# Designing a minibinder against a bacterial CENP-V/GFA domain-containing protein

The target is a bacterial CENP-V/GFA domain-containing protein.

Target sequence: MKTFRGSCHCGKVVFEVIGTINEVVICNCSVCTKKGIIHSRVDDDHFRVIAGEEHLSVYRFGSEEATHCFCKICGIHVFGRPRMDPKRNTVNIRCLDDFERILSESDHVHFDGKHHPRDG

Starting binder sequence: QNFSYSYYPDPDSDEYFEYRLNRMEELLEKIEKTKDGKERKELEESFEANAIWVMLILEKRAAQ

The predicted pose of the binder on its target:
């Protein structure tokens, strides 16, 4: 198991992932496209915020929804929790220190979210 | 300042520490009941991850 560290842009929110990142998900839905998110699915056992949790805010869409957690200081999306698996975080891998290496070494899965009105 | 329940718990709180300890206990019970080798290994890795989090919390407290 490896430790991956990440942060928002201003550095106030810091988080860690312990495990492996072998697959990343690229969703074409509107929110993911506008934010430029590349996801890694990580459950609570393998993910924690280590600093700046008080700077997190959430964006929700619709009546029952995944949460989109972002730094309220710099606006950067850090992680989310999908509606269908609320114990499973979706980490924005663009926030990881090792982003480019992870992107180059992982399998890229494209998810067709725009034909599922409530899926991300 | 609201105590950590809104979006993520305060990682320095006693409540977060107890959460990780309780999760380890829960995982040990699941491991004991699990016969499938792949599922058991996944549970063991989850236990190890929480054990690392607990150890890092203890090291931080000792350094203060």
């Amino acid at each position: 198991m490896k430790t991956f560290r990440g942060s928002c842009h201003c550095g106030k929110v810091v988080f860690e992932v312990i495990g492996t990142i072998n697959e990343v998900v690229i969703c074409n839905c509107s929110v993911c496209t506008k934010k430029g998110i590349i996801h890694s699915r990580v459950d609570d056992d393998h993910f924690r915020v280590i600093a700046g949790e008080e700077h997190l805010s959430v964006y929700r869409f619709g009546s029952e929804e995944a949460t989109h957690c972002f730094c309220k200081i710099c606006g950067i999306h850090v992680f989310g929790r999908p509606r269908m698996d609320p114990k499973r975080n979706t980490v924005n891998i663009r926030c990881l220190d090792d982003f480019e290496r992870i992107l180059s070494e992982s399998d890229h899965v494209h998810f067709d979210g725009k034909h599922h009105p409530r899926d991300g | 300042q609201n105590f950590s329940y809104s979006y993520y718990p305060d990682p320095d709180s006693d409540e977060y520490f107890e959460y990780r300890l309780n999760r380890m206990e829960e995982l040990l019970e699941k491991i004991e009941k699990t016969k499938d080798g792949k599922e058991r290994k996944e549970l063991e890795e989850s236990f190890e991850a929480n054990a690392i989090w607990v150890m890092l919390i203890l090291e931080k407290r000792a350094a203060q």

Every structure and every effect on binding described here comes from computation rather than experiment.

## Round 1: E48I/I57V

Both edits lie in the binder's second helix, where E48 rests against target M1 and I57 grazes target R48. Predicted binding is essentially unchanged, and the starting sequence remains the working design. In a shifted pose, I48 still meets M1 and V57 has no steady partner, suggesting that neither original side chain is essential.

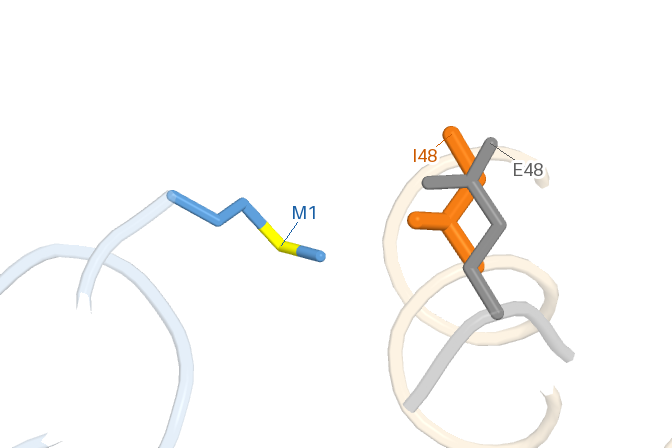
E48I beside target M1, with the old side chain gray, the new one orange and the target blue. Dashes in these pictures mark polar contacts in a single prediction; the discussion ignores those that don't recur across predictions.

## Round 2: Y7E/D10Y/S46E

In the binder's N-terminal loop, Y7 covers target L56, S57 and V58, and D10 sits near like-charged target E53. In helix 2, S46 touches target D45 and hydrogen-bonds to target H46. The edits bring a large predicted loss and are dropped. No reliable pose emerges, but removing an aromatic contact and placing glutamate beside acidic D45 are both plausible costs.

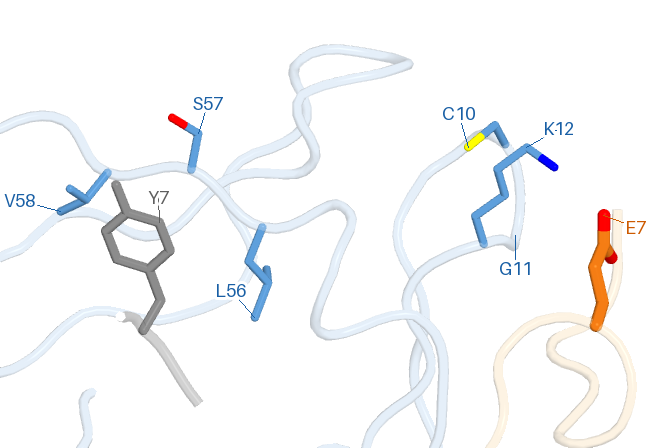
Y7E overlaid on the earlier pose, near target L56, S57 and V58.

## Round 3: P11L/R23H

The binder's loop residue P11 lies against target I50 and E53, while R23 in helix 1 forms a salt bridge with target D45. Predicted affinity decreases sharply, and the working design stands. The variant cannot be placed with confidence. Histidine, shorter and mostly neutral, probably loses the bridge, and replacing proline may loosen the loop.

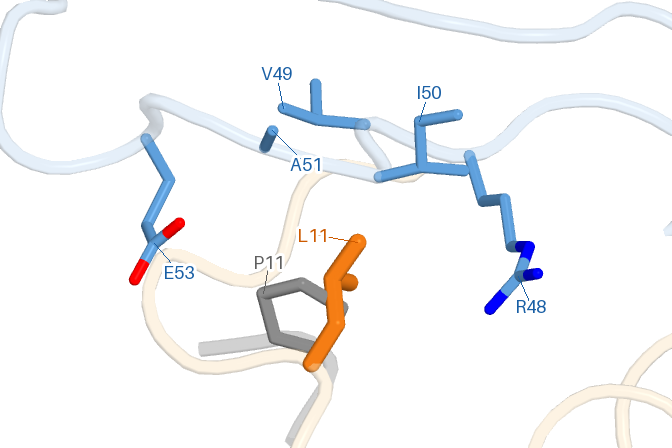
P11L overlaid on the earlier pose, near target I50 and E53.

## Round 4: R23K/S46R/A49Y

Binder R23 and S46 both contact target D45, and A49 in helix 2 sits against target I18. The combination is computed to be strongly unfavorable and is discarded. Its pose is uncertain, though arginine and tyrosine may be too bulky where small residues let the helix approach closely.

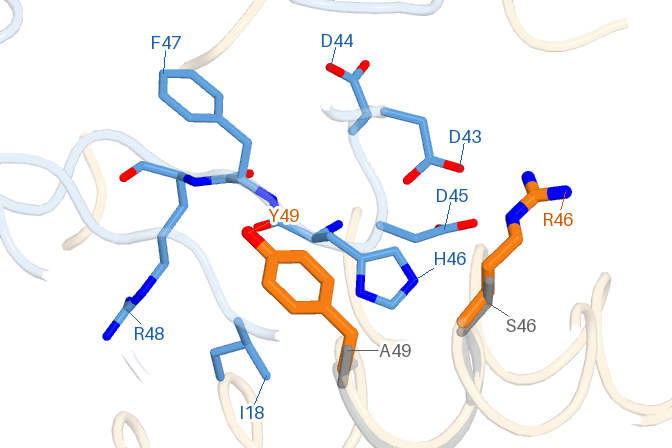
A49Y/S46R overlaid on the earlier pose, near target I18, D45 and H46.

## Round 5: Y7R/W53I

Binder Y7 lies across target L56 to V58. In helix 2, W53 spans target E16, I18 and H46 to R48, and hydrogen-bonds to the backbone of target D45. Predicted binding is improved, and this becomes the working design.

The pose shifts: I53 meets target I18 and R48, R7 has no steady contact, and binder A49 and I52 gain target H46 and M1, respectively. A smaller hydrophobe may let the helix settle better, although the two edits' contributions cannot be separated.

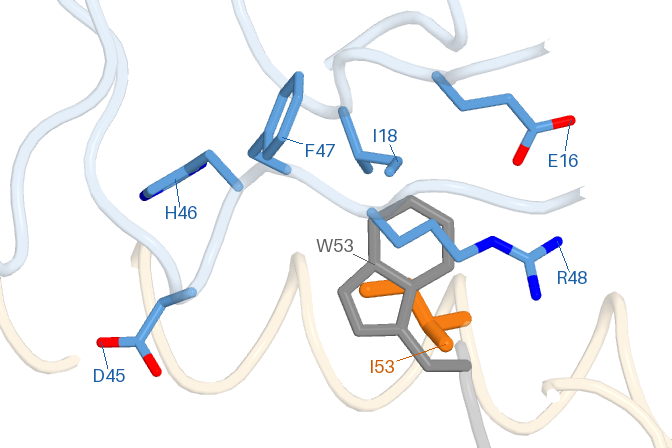
W53I with target I18, R48 and neighboring residues.

## Round 6: Y8L/P9M

In the working design's loop, Y8 now only brushes target E53, and P9 has no regular partner. The pair is expected to reduce affinity and is not kept. L8 reaches target V49 and M9 skims E53, contacts that do not explain the loss.

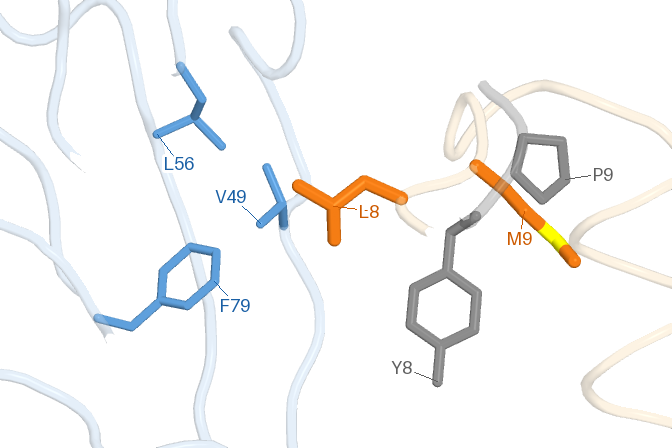
Y8L/P9M near target V49, L56 and F79, with the old binder overlaid on the new pose.

## Round 7: Q1K/F3K/R20L

In the binder's loop, Q1 grazes target R60 and F3 rests on target V58 and T67. R20 in helix 1 hydrogen-bonds to the backbone of target F47. A large predicted loss rules the variant out. No dependable pose is found, but lysine is probably a poor substitute for a nonpolar ring, and leucine's side chain cannot donate a hydrogen bond.

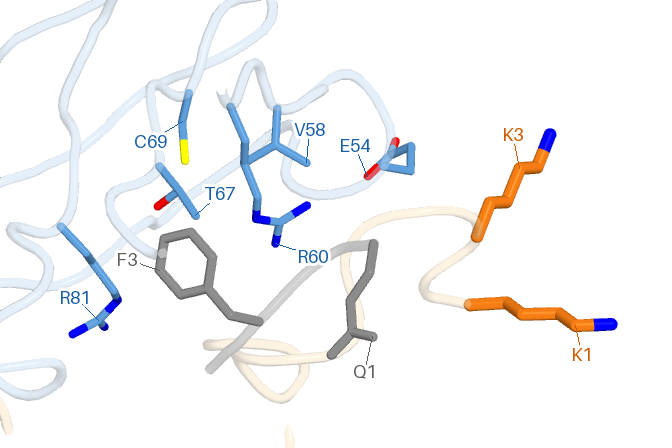
F3K/Q1K overlaid on the earlier pose, near target V58, R60 and T67.

## Round 8: Q1R/N2Q/Y5H

Along the binder's loop, Q1 lightly touches target R60, N2 has no steady contact, and Y5 leans on target R81. Predicted affinity stays about level, so the working design is retained. R1 and Q2 find no lasting partners and H5 just reaches target V58, suggesting that the original residues contribute little in this pose.

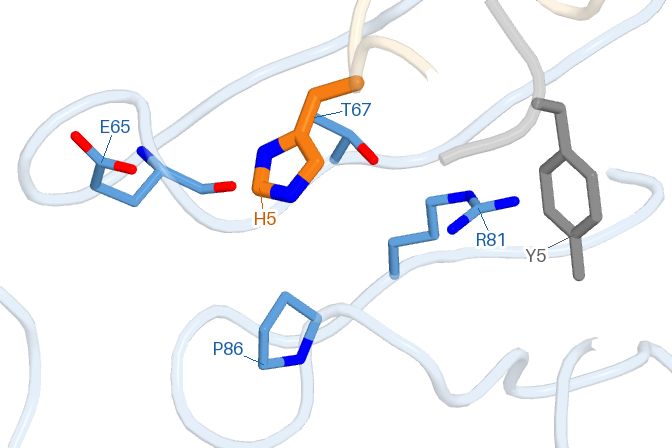
Y5H near target T67 and R81, with the old binder overlaid on the new pose.

## Round 9: S4E/E45Y/A49S

The binder's loop residue S4 makes no consistent contact. In helix 2, E45 meets target M1, and A49 fits against target I18 and H46. Predicted binding is greatly reduced, and the edits are dropped. The pose is unresolved; serine's hydroxyl may suit the spot beside I18 poorly, but either other edit could be responsible.

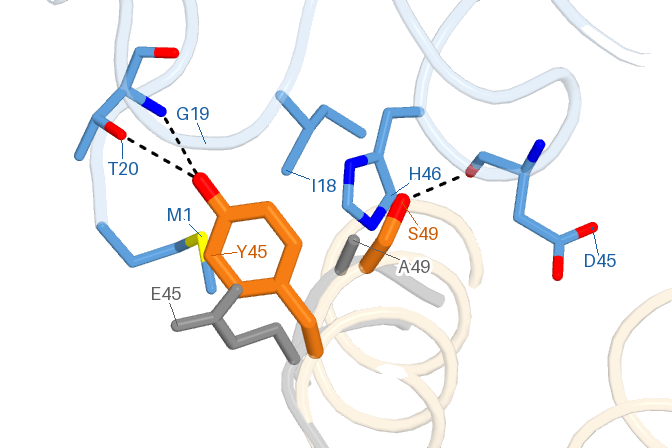
A49S/E45Y with target M1, I18 and H46.

## Round 10: R23Y/I57M

Binder R23 pairs with target D45, while I57 only skims target R48. Predicted affinity falls steeply, leaving the working design in place. There is no trustworthy pose, but the lost charge pair is the likelier cause, since position 57 accepts valine in round 1.

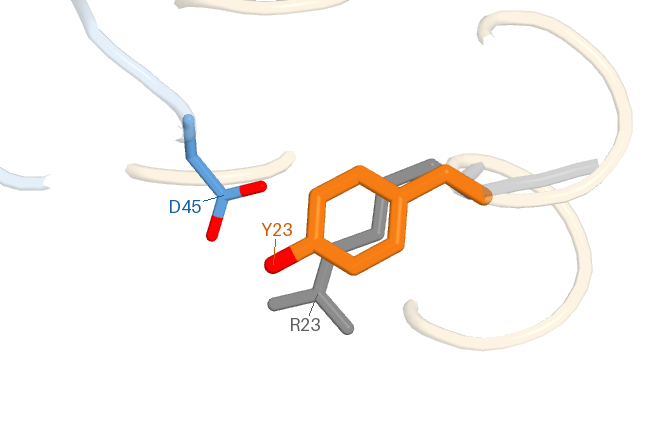
R23Y overlaid on the earlier pose, beside target D45.

## Round 11: E48A/N50Q

In the binder's second helix, E48 touches target M1 and N50 hydrogen-bonds to target D45. The pair is computed to be roughly neutral and is not adopted. A48 scarcely reaches M1, while Q50 lies against D45 and bonds to its backbone. Either amide therefore seems able to serve at position 50.

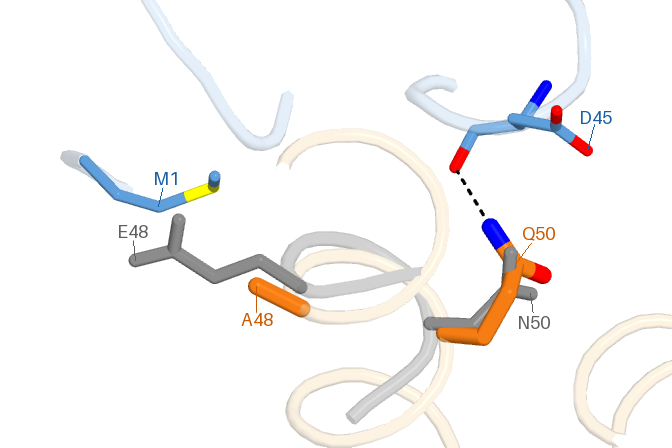
N50Q/E48A with target D45 and M1.

## Round 12: F3V/R20M

Binder F3 covers target V58 and T67, and R20 bonds to the backbone of target F47. These edits are expected to reduce affinity greatly and are discarded. No clear pose results. As in round 7, the ring and the hydrogen-bond donor disappear together, so either or both may matter.

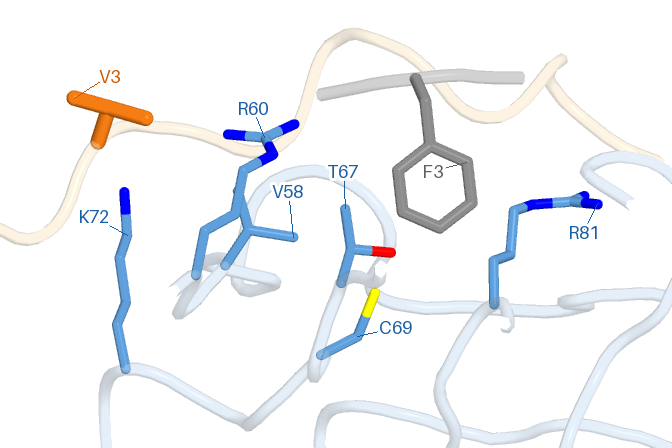
F3V overlaid on the earlier pose, near target V58 and T67.

## Round 13: Y5D/Y8L/P9M

In the binder's loop, Y5 rests on target R81, Y8 brushes target E53, and P9 lacks a steady partner. The result is a predicted gain, and all three edits enter the working design.

The pose shifts, and D5 forms a salt bridge with R81 despite the nearby negative charge of target D44. L8 settles on target L56 and F79, while binder R7 now reaches target D44, F47 and F79. Only Y5D distinguishes this variant from that of round 6, so it makes the difference in this background. Its salt bridge may position the loop so that leucine finds a hydrophobic patch.

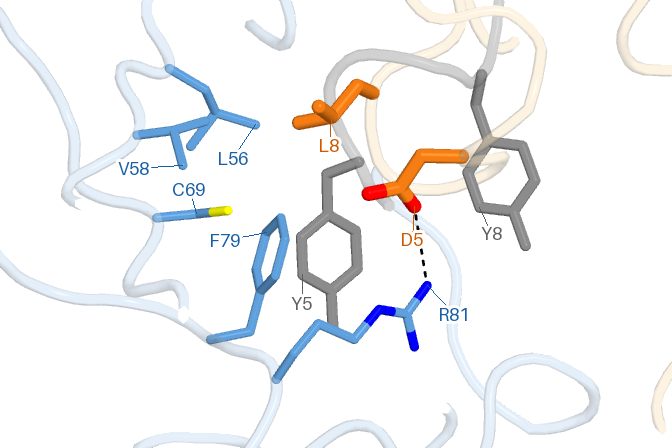
Y8L/Y5D near target L56, F79 and R81, with the old binder overlaid on the new pose.

## Round 14: E45F/A49N

Binder E45 contacts target M1, and A49 sits against target I18 and H46. The change is computed to be highly unfavorable and is set aside. The pose is again uncertain. Position 49 may have room only for alanine, although it is never edited alone and an aromatic residue at 45 could also interfere.

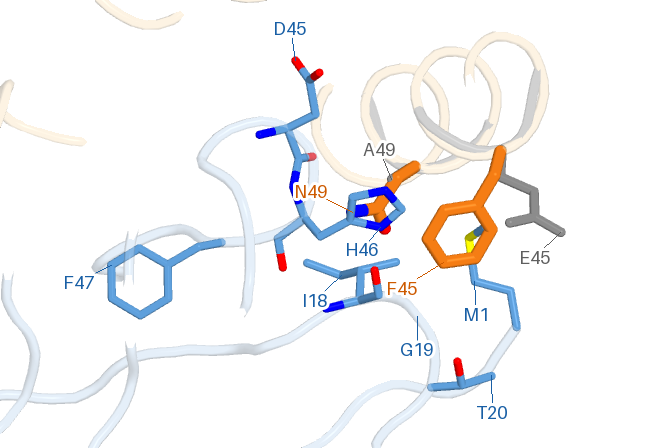
A49N/E45F overlaid on the earlier pose, near target M1, I18 and H46.

## Round 15: R7Y/L8G

Binder R7 lies among target D44, F47, F79, R81 and N89, hydrogen-bonding to N89 and the backbone of target G80. L8 covers target L56 and F79. Predicted affinity decreases sharply, so R7 and L8 stay. Y7 retains only F79, and G8 merely grazes target E53. New contacts elsewhere apparently cannot replace the lost hydrogen bonds and hydrophobic packing.

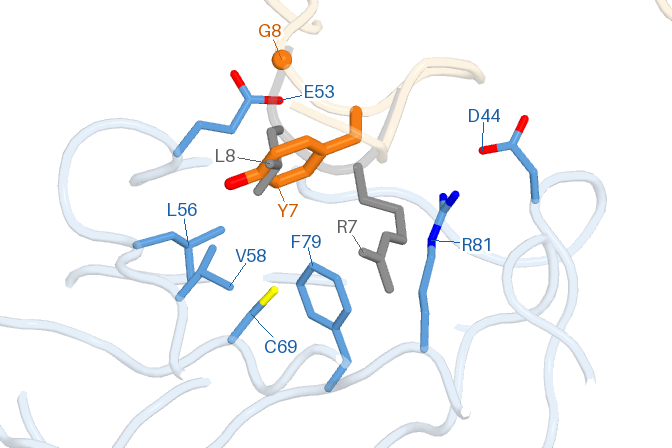
R7Y/L8G with target D44, L56, F79 and R81.

## Round 16: L8Y/M9Y/D10R

Binder L8 rests on target L56 and F79, M9 brushes target E53, and D10 sits near that same acid. Predicted binding is reduced, and the edits are not kept. None of the new residues makes a steady contact, so the charge reversal yields no bridge to E53. Binder D5 also loses its bridge to target R81, and R7 leaves target D44 and F47, suggesting that the loop's contacts depend on one another.

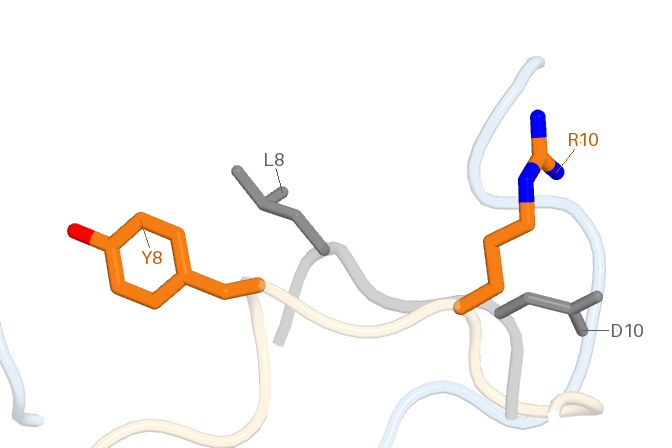
L8Y/D10R with the old binder overlaid on the new pose and no target residue near enough to draw.

## Round 17: L27Y/N50K/L56E

Binder L27 in helix 1 grazes target D45. In helix 2, N50 hydrogen-bonds to D45 and binder L56 lies against target R48. A large predicted loss leaves the working design as it is. No reliable pose is available to explain it. Both new charges look complementary to the target, so shape and packing may matter more here.

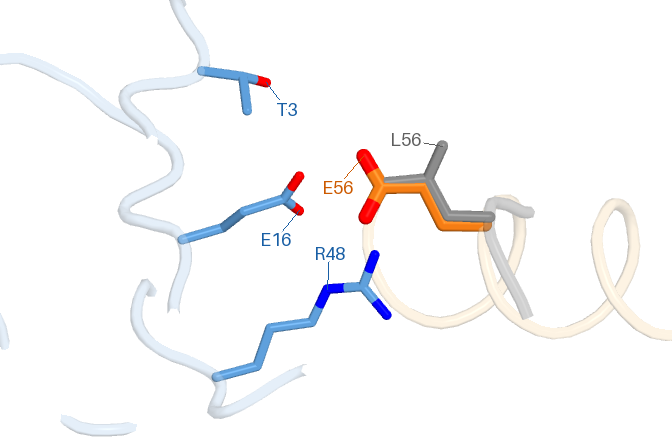
L56E overlaid on the earlier pose, near target T3, E16 and R48.

## The final design

The best design comes from round 13 and carries Y5D/Y7R/Y8L/P9M/W53I. Its predicted binding is greatly improved over the start, and its interface is modelled with confidence.

Final binder sequence: QNFSDSRLMDPDSDEYFEYRLNRMEELLEKIEKTKDGKERKELEESFEANAIIVMLILEKRAAQ

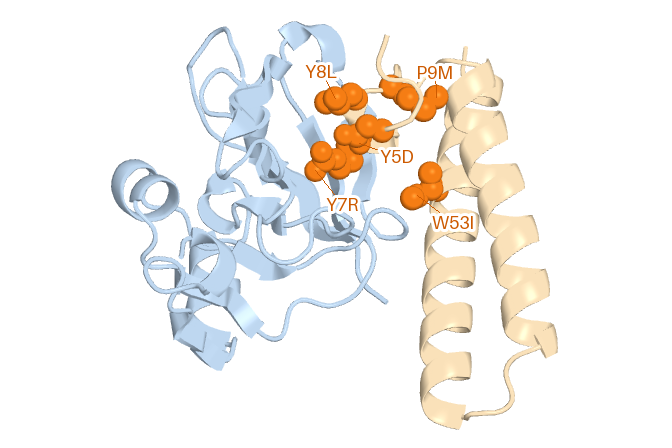
The final complex, with the target pale blue, the binder pale orange and the changed side chains as orange spheres.

## What the target wants from a binder

In the binder's loop, the predictions favor an acid at 5 for target R81, arginine at 7 to bond with target G80 and N89, leucine at 8 for target L56 and F79, and proline at 11 against target I50. In helix 1, they favor arginines at 20 and 23, engaging the target's backbone and D45, respectively. Helix 2 does best with small residues at 46 and 49, an amide at 50 for target D45, and aliphatic side chains at 52, 53 and 56 across target I18 and R48.

Because edits come in groups, these preferences are inferences. The predictions disfavor variants that replace binder R23 or F3 and R20 together, enlarge positions 46 or 49, put charges at 50 and 56, or remove R7 and L8 once the loop is seated.